Mutational analysis of a minibinder against a zinc finger CGNR domain-containing protein

The target was a zinc finger CGNR domain-containing protein from Nesterenkonia.

Target sequence: METDELKPAPQPLQLVQQFLNTRSLMRNFDLLDTPLSFAIWCEEVAGMPLEQMPEDRELRRYKSLREALRAVLLAHISGSPAEKASAAQALNRVTGPDLLQASFNELAEPKVSARADTEPSLEGRLMEAAVDAHYKQTWARLKVCANEDCRWSFFDSSKNRSATWCDMAICGSRAKMRLYRQRHNSS

Starting binder sequence: MRLLRRVLRDREYAYIYVFLLELRELAEEFEAEYGLKLSREESPEAFFFVEKALKEAGESFEDFTEEEDLRRFMRRHIRRFLRRWFRRHRR

Backbone model:
């Protein structure tokens, strides 16, 4: 390992990372602000073309889900059981029912899969990816940047699972400089 | 193909179709020039950049009555996005 460069999450977990990254505070965008930008994200990034253009209510629901997931991923950095429990409760309040089902793959291995009465929903795919990552022991490595002006989702491939910023050279330095200014800022 | 059928049912998909065609064409030009590939993850960000430019101009996609005027607007702002992206990622 030559650098501390953070890598994208492995599939299918990368879908969760990508969903979180539909919002960037640093680059001042939110792809869920308009139906068209979200539809393009679904087509080009998620590989899940929408049958119908999403309504504003649906976009607001996805925003709520995204931010509840962000809180869970932020708790991976804190590590406190109370913070994790609180984030989990918030996420469970916004997730829908009947998203997942048991199935067996071609090797007769049991899997938890997105429910697909017709097509799996994006929410179902996200939950499937989270459960899969839990059993692969990669879920705790998916995080969001500790810099509150950033919150970009990254996959922590570091040996000690200790990364707290998406990019130490940028977000780590900005966080340290902000703390310095706060300590020396007079009112 | 799938996008074209959706255009027939919902005209808003026409804007997606036009955008993706122009993005692909222009991205290929920049990729050849810089020796670097544009990730598909940048497609929605490029579109968001175009939408922002449209709002700042006080217009909406429905205001374009001619496809060529829409294509010209999109190409101008796609080029601006690509220049920023490729200069930032040069190497």
């Amino acid at each position: 390992m030559e650098t501390d460069e953070l890598k994208p999450a492995p599939q299918p977990l990368q879908l969760v990372q990508q969903f979180l990254n539909t919002r960037s505070l640093m680059r001042n965008f939110d792809l869920l602000d308009t139906p068209l930008s979200f539809a393009i994200w679904c087509e080009e990034v998620a590989g899940m073309p929408l049958e119908q253009m999403p309504e504003d209510r649906e976009l607001r629901r996805y925003k709520s889900l995204r931010e509840a997931l962000r809180a869970v991923l932020l708790a991976h950095i804190s590590g406190s059981p109370a913070e994790k429990a609180s984030a989990a409760q918030a996420l469970n309040r916004v997730t829908g029912p009947d998203l997942l089902q048991a199935s067996f793959n071609e090797l007769a291995e049991p899997k938890v899969s997105a429910r697909a009465d017709t097509e799996p929903s994006l929410e179902g795919r996200l939950m499937e990816a989270a459960v899969d990552a839990h059993y692969k022991q990669t879920w705790a490595r998916l995080k969001v940047c500790a810099n509150e002006d950033c919150r970009w989702s990254f996959f922590d491939s570091s040996k000690n699972r200790s990364a707290t910023w998406c990019d130490m050279a940028i977000c780590g330095s900005r966080a340290k400089m902000r703390l310095y200014r706060q300590r020396h800022n007079s009112s | 193909m799938r996008l074209l059928r959706r255009v027939l049912r919902d005209r808003e998909y026409a804007y997606i179709y036009v955008f993706l065609l122009e993005l692909r064409e222009l991205a290929e030009e920049f990729e050849a020039e810089y020796g670097l590939k544009l990730s598909r993850e940048e497609s929605p960000e490029a579109f968001f950049f175009v939408e922002k430019a449209l709002k700042e101009a006080g217009e909406s996609f429905e205001d374009f009555t001619e496809e060529e005027d829409l294509r010209r607007f999109m190409r101008r702002h796609i080029r601006r996005f690509l220049r920023r992206w490729f200069r930032r990622h040069r190497r």

All structures and binding outcomes here were predicted computationally, and none was tested by experiment.

1. The binder mutation E12→N ranked better than the starting design and became the parent sequence. In helix 2, both the old glutamate and the new asparagine lay against target L36 and M53, while binder R6 lost its contact with target P49. The contacts did not explain the gain, although a neutral amide may suit these nonpolar neighbours better than a charged carboxylate.

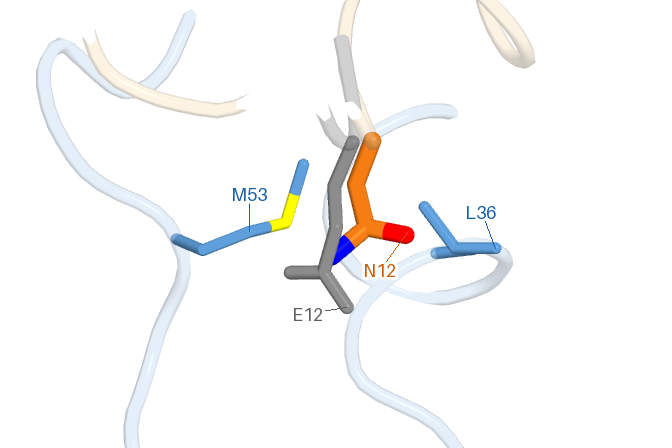
Binder E12→N, with the old side chain in gray, the new one in orange, and target L36 and M53 in blue. These views use one predicted model apiece and draw its polar contacts as dashes; a bond that most other predictions lack is treated as absent in the text.

2. With P44→Y, predicted affinity decreased, and the mutation was dropped. The proline, in helix 3, had nestled among target L31, I40, W41 and V45. The variant bound in a different orientation, its tyrosine meeting target L36, A39, I40 and M53 and hydrogen bonding to E43. The ring was probably too large for the site that held the proline.

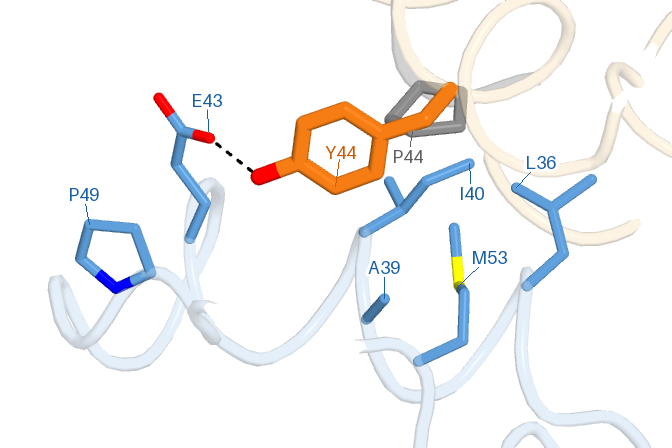
P44→Y near target L36, A39, I40, E43 and M53, with the old binder superimposed on the new pose.

3. Y13→R ranked far worse than the parent sequence. This helix 2 tyrosine had rested against target M53 and hydrogen bonded to the backbone of target L50. Arginine kept that bond and added another to the target E51 backbone, but gave up M53. Binder R6 also lost its salt bridge to target E43, and binder R9 its bonds to target E51. Losing the aromatic contact and placing another positive charge near these arginines may both have contributed.

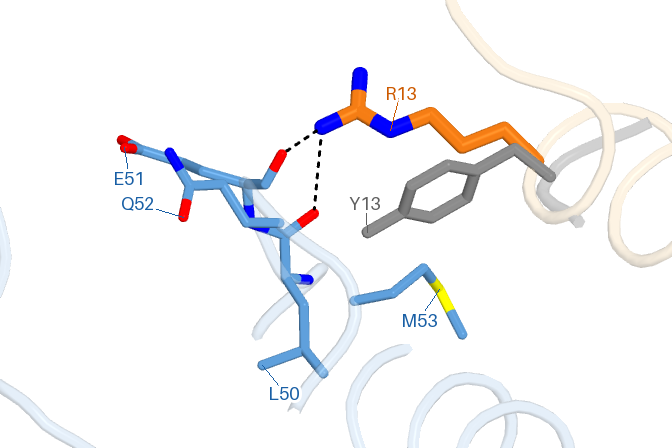
Y13→R beside target L50, E51, Q52 and M53.

4. Predicted affinity decreased sharply with D10→I, which was discarded. The aspartate, in the loop between helices 1 and 2, had only grazed target M53, yet the variant could not be placed reliably on the target. So slight a contact did not account for the result. Aspartate often stabilizes turns, and a branched, nonpolar isoleucine may have disturbed this one.

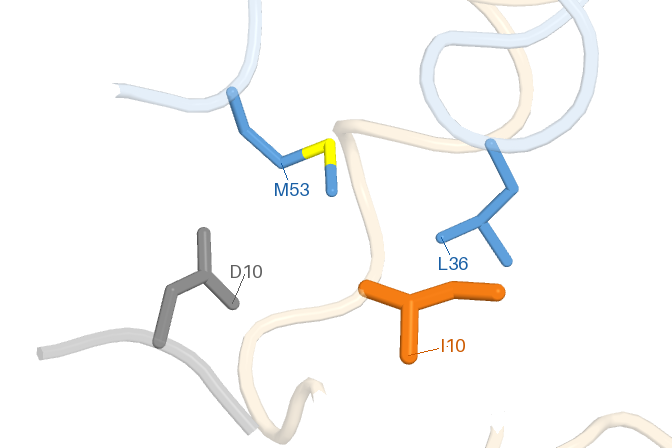
D10→I near target L36 and M53, with the variant superimposed on the earlier pose.

5. Y13→F + L20→K increased predicted affinity, and both helix 2 mutations were carried forward. Phenylalanine gave up the hydrogen bond to target L50 but lay along target E51, Q52 and M53. Where leucine had simply touched target E44, lysine formed salt bridges with E43 and E44, a plausible improvement beside an acidic patch. Binder S43 lost its hydrogen bond to target E44. Neither mutation was tested alone, so the gain could not be assigned to either.

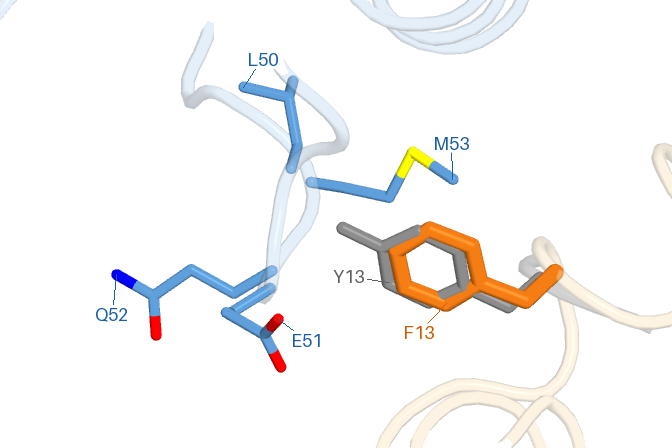
Y13→F alongside target L50, E51, Q52 and M53.

6. The helix 3 variant E41→T + E51→M ranked worse than the new parent sequence. Threonine at binder position 41 stayed against target V45 but no longer reached T3. Methionine at binder position 51 still touched target T34 but did not hydrogen bond to it as glutamate had, and binder N12 lost contact with target L36. Any of these losses could have mattered.

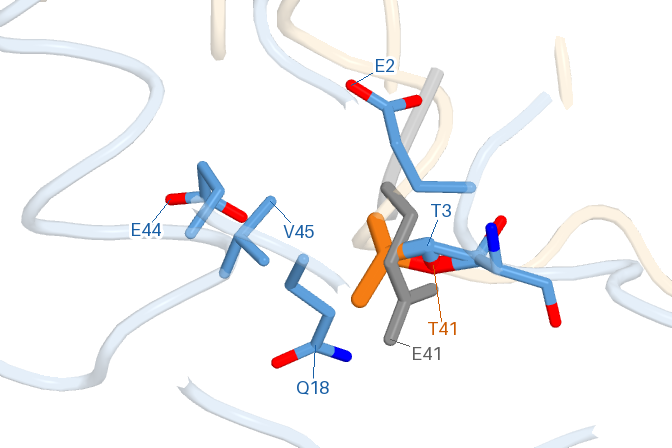
E41→T with target T3, Q18, E44 and V45.

7. When P44→Y was repeated on the updated parent sequence, it ranked far worse. The proline's contacts with target L31, I40, W41 and V45 gave way to a complex too uncertain to interpret. This again suggested that the hydrophobic site had little room for an aromatic ring.

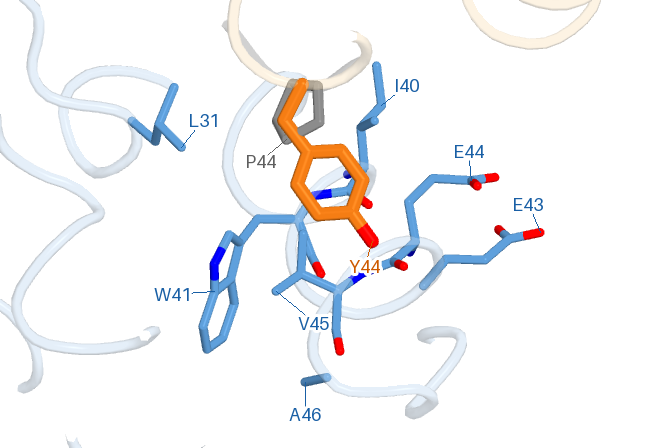
P44→Y overlaid on the earlier pose, among target residues including L31, I40, W41 and V45.

8. F47→Y decreased predicted affinity and was not kept. In helix 3, both rings sat against target L36, S37 and I40. The variant even gained a salt bridge from binder R2 to target E51 and a contact between binder Y15 and target L36, so the contacts left the decline unexplained. The added hydroxyl may have been too bulky or too polar for this mostly aliphatic surface.

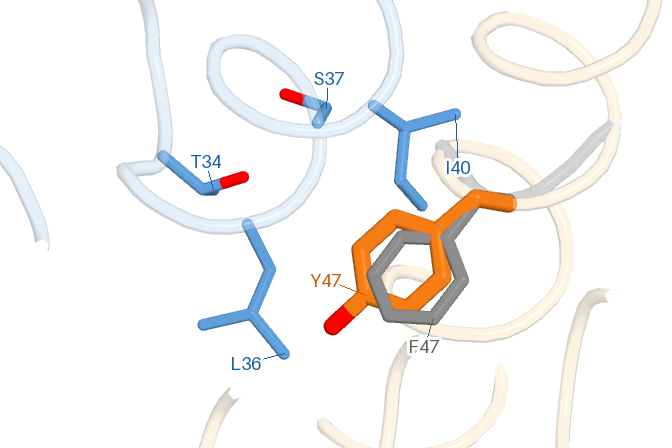
F47→Y next to target T34, L36, S37 and I40.

9. The charge reversal R9→E left the ranking essentially unchanged, and arginine was retained. From helix 1, R9 had formed a salt bridge with target E51 and a hydrogen bond to its backbone, whereas glutamate made no lasting contact. Binder R2 picked up a salt bridge to the same target residue, which may have compensated.

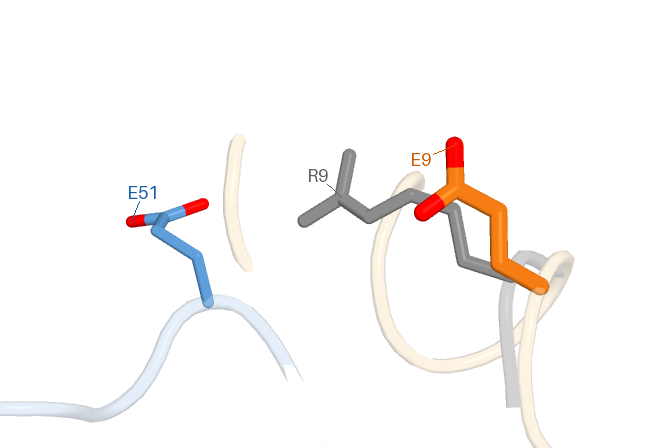
R9→E shown with target E51.

10. For E41→N + P44→W, the decrease in predicted affinity was large. In the parent sequence, binder E41 touched target T3 and V45 and binder P44 occupied its hydrophobic site, but no dependable binding mode emerged for the variant. The earlier tyrosine results made the bulky tryptophan the likelier cause, although its effect was not separated from that of the asparagine.

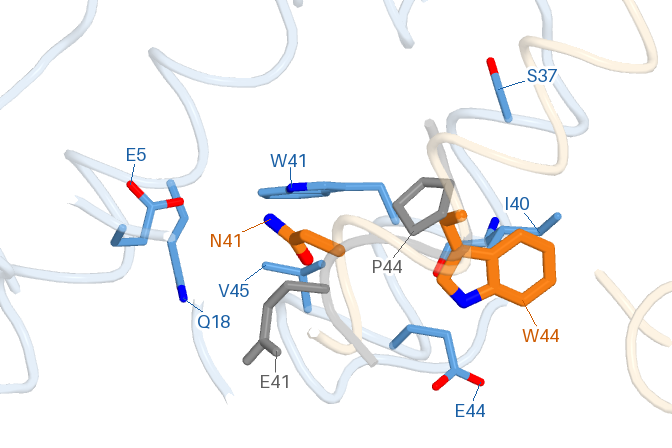
E41→N + P44→W overlaid on the earlier pose, near target Q18, I40, W41, E44 and V45.

11. P44→F ranked far worse, and the proline stayed. The position of the binder was again uncertain, so nothing could be identified in place of the contacts with target L31, I40, W41 and V45. Because phenylalanine has no hydroxyl, polarity alone was unlikely to explain the tyrosine results. Excess bulk, or loss of proline's constraint on the backbone, fitted every substitution at this position.

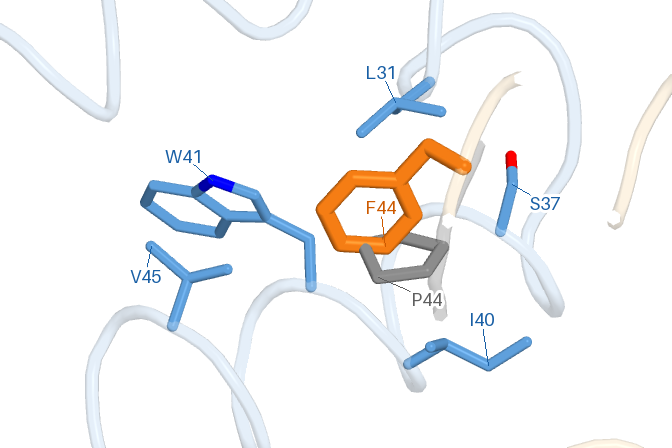
P44→F with target L31, S37, I40, W41 and V45.

12. Combining R40→P + F47→W in helix 3 gave a variant that ranked worse. The arginine had only brushed target E44, and proline made similarly faint contact with target E44 and V45. Tryptophan covered target L36, S37 and I40 as phenylalanine had, and binder R2 gained a salt bridge to target E51. No lost contact explained the result; the proline may have strained the helix, or the indole may have been too large.

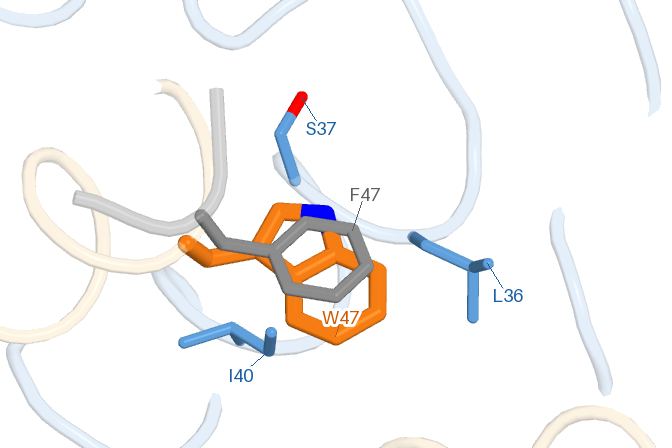
F47→W facing target L36, S37 and I40.

13. Predicted affinity stayed about the same with A57→E, which was not adopted. Neither side chain at this helix 3 position engaged the target consistently, in keeping with a site outside the interface. The salt bridge from binder R2 to target E51 appeared again without evident benefit.

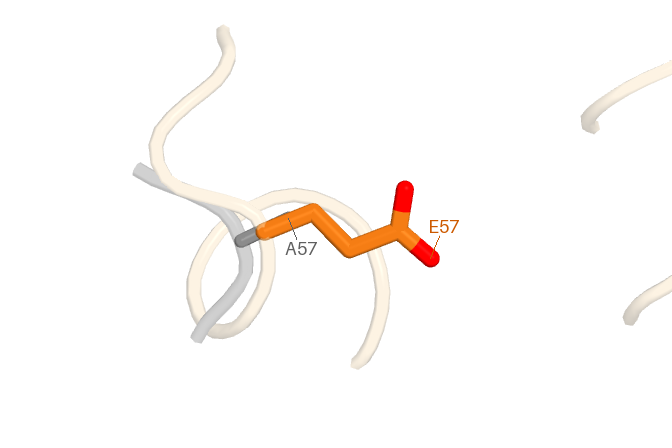
A57→E, with no target residue near enough to be drawn.

14. Binder E51→N ranked worse than the parent sequence. Glutamate had leaned against target T34 and hydrogen bonded to it, while the shorter asparagine hardly reached it. Together with the earlier methionine variant, this suggested that the position needed both length and a good hydrogen bond acceptor.

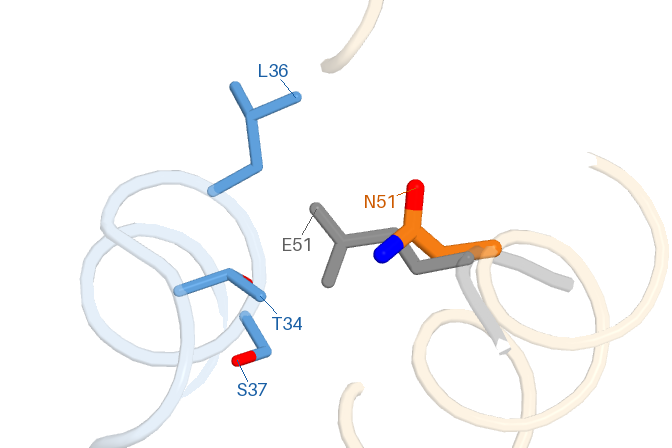
Binder E51→N near target T34, L36 and S37.

15. With F47→M, predicted affinity increased, and the mutation was kept. Methionine met target L36, S37 and I40 just as phenylalanine had, but the surrounding contacts shifted. Binder F48 reached target T34, and binder E51 settled against target L36, exchanging its hydrogen bond to T34 for one to the L36 backbone. Binder P44 lost contact with target V45. A slimmer, flexible side chain may have let helix 3 seat more closely, consistent with the poorer ranking of the variants carrying larger rings here.

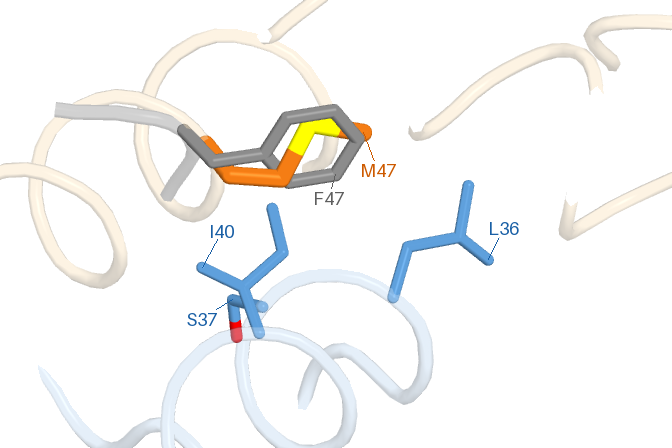
F47→M against target L36, S37 and I40.

The best design overall was variant 15, which carried E12→N + Y13→F + L20→K + F47→M. It ranked far better than the starting design, and its interface was predicted with confidence.

Final binder sequence: MRLLRRVLRDRNFAYIYVFKLELRELAEEFEAEYGLKLSREESPEAMFFVEKALKEAGESFEDFTEEEDLRRFMRRHIRRFLRRWFRRHRR

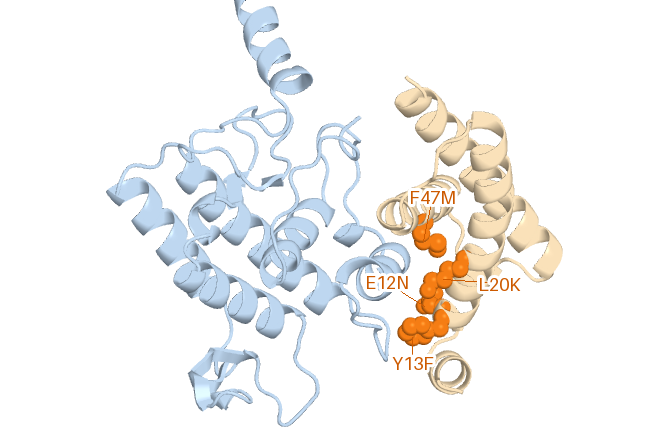
The final complex, with the target in pale blue, the binder in pale orange, and side chains that differ from the start as orange spheres.

Overall, the predictions favored a binder that covered the target's nonpolar surface around L31, L36, I40 and W41 without crowding it. This called for a compact proline at binder position 44 and a flexible methionine at 47. Binder I16, F19, F48 and F61 added hydrophobic contacts but were never varied. Beside target M53, the favored binder residues were a neutral asparagine at 12 and an aromatic ring at 13.

Around this core, the best-ranked models placed a glutamate at binder position 51, long enough to accept hydrogen bonds from the backbone of target L36 and S37. They also met the target's acidic E43, E44 and E51 with positive charges from binder R2, R6, R9, K20 and R40, although R9 was replaceable and K20 was introduced only together with F13. The predictions argued against aromatic residues at binder position 44, rings larger than phenylalanine at 47, arginine at 13, isoleucine in the loop at 10, and a short amide at 51.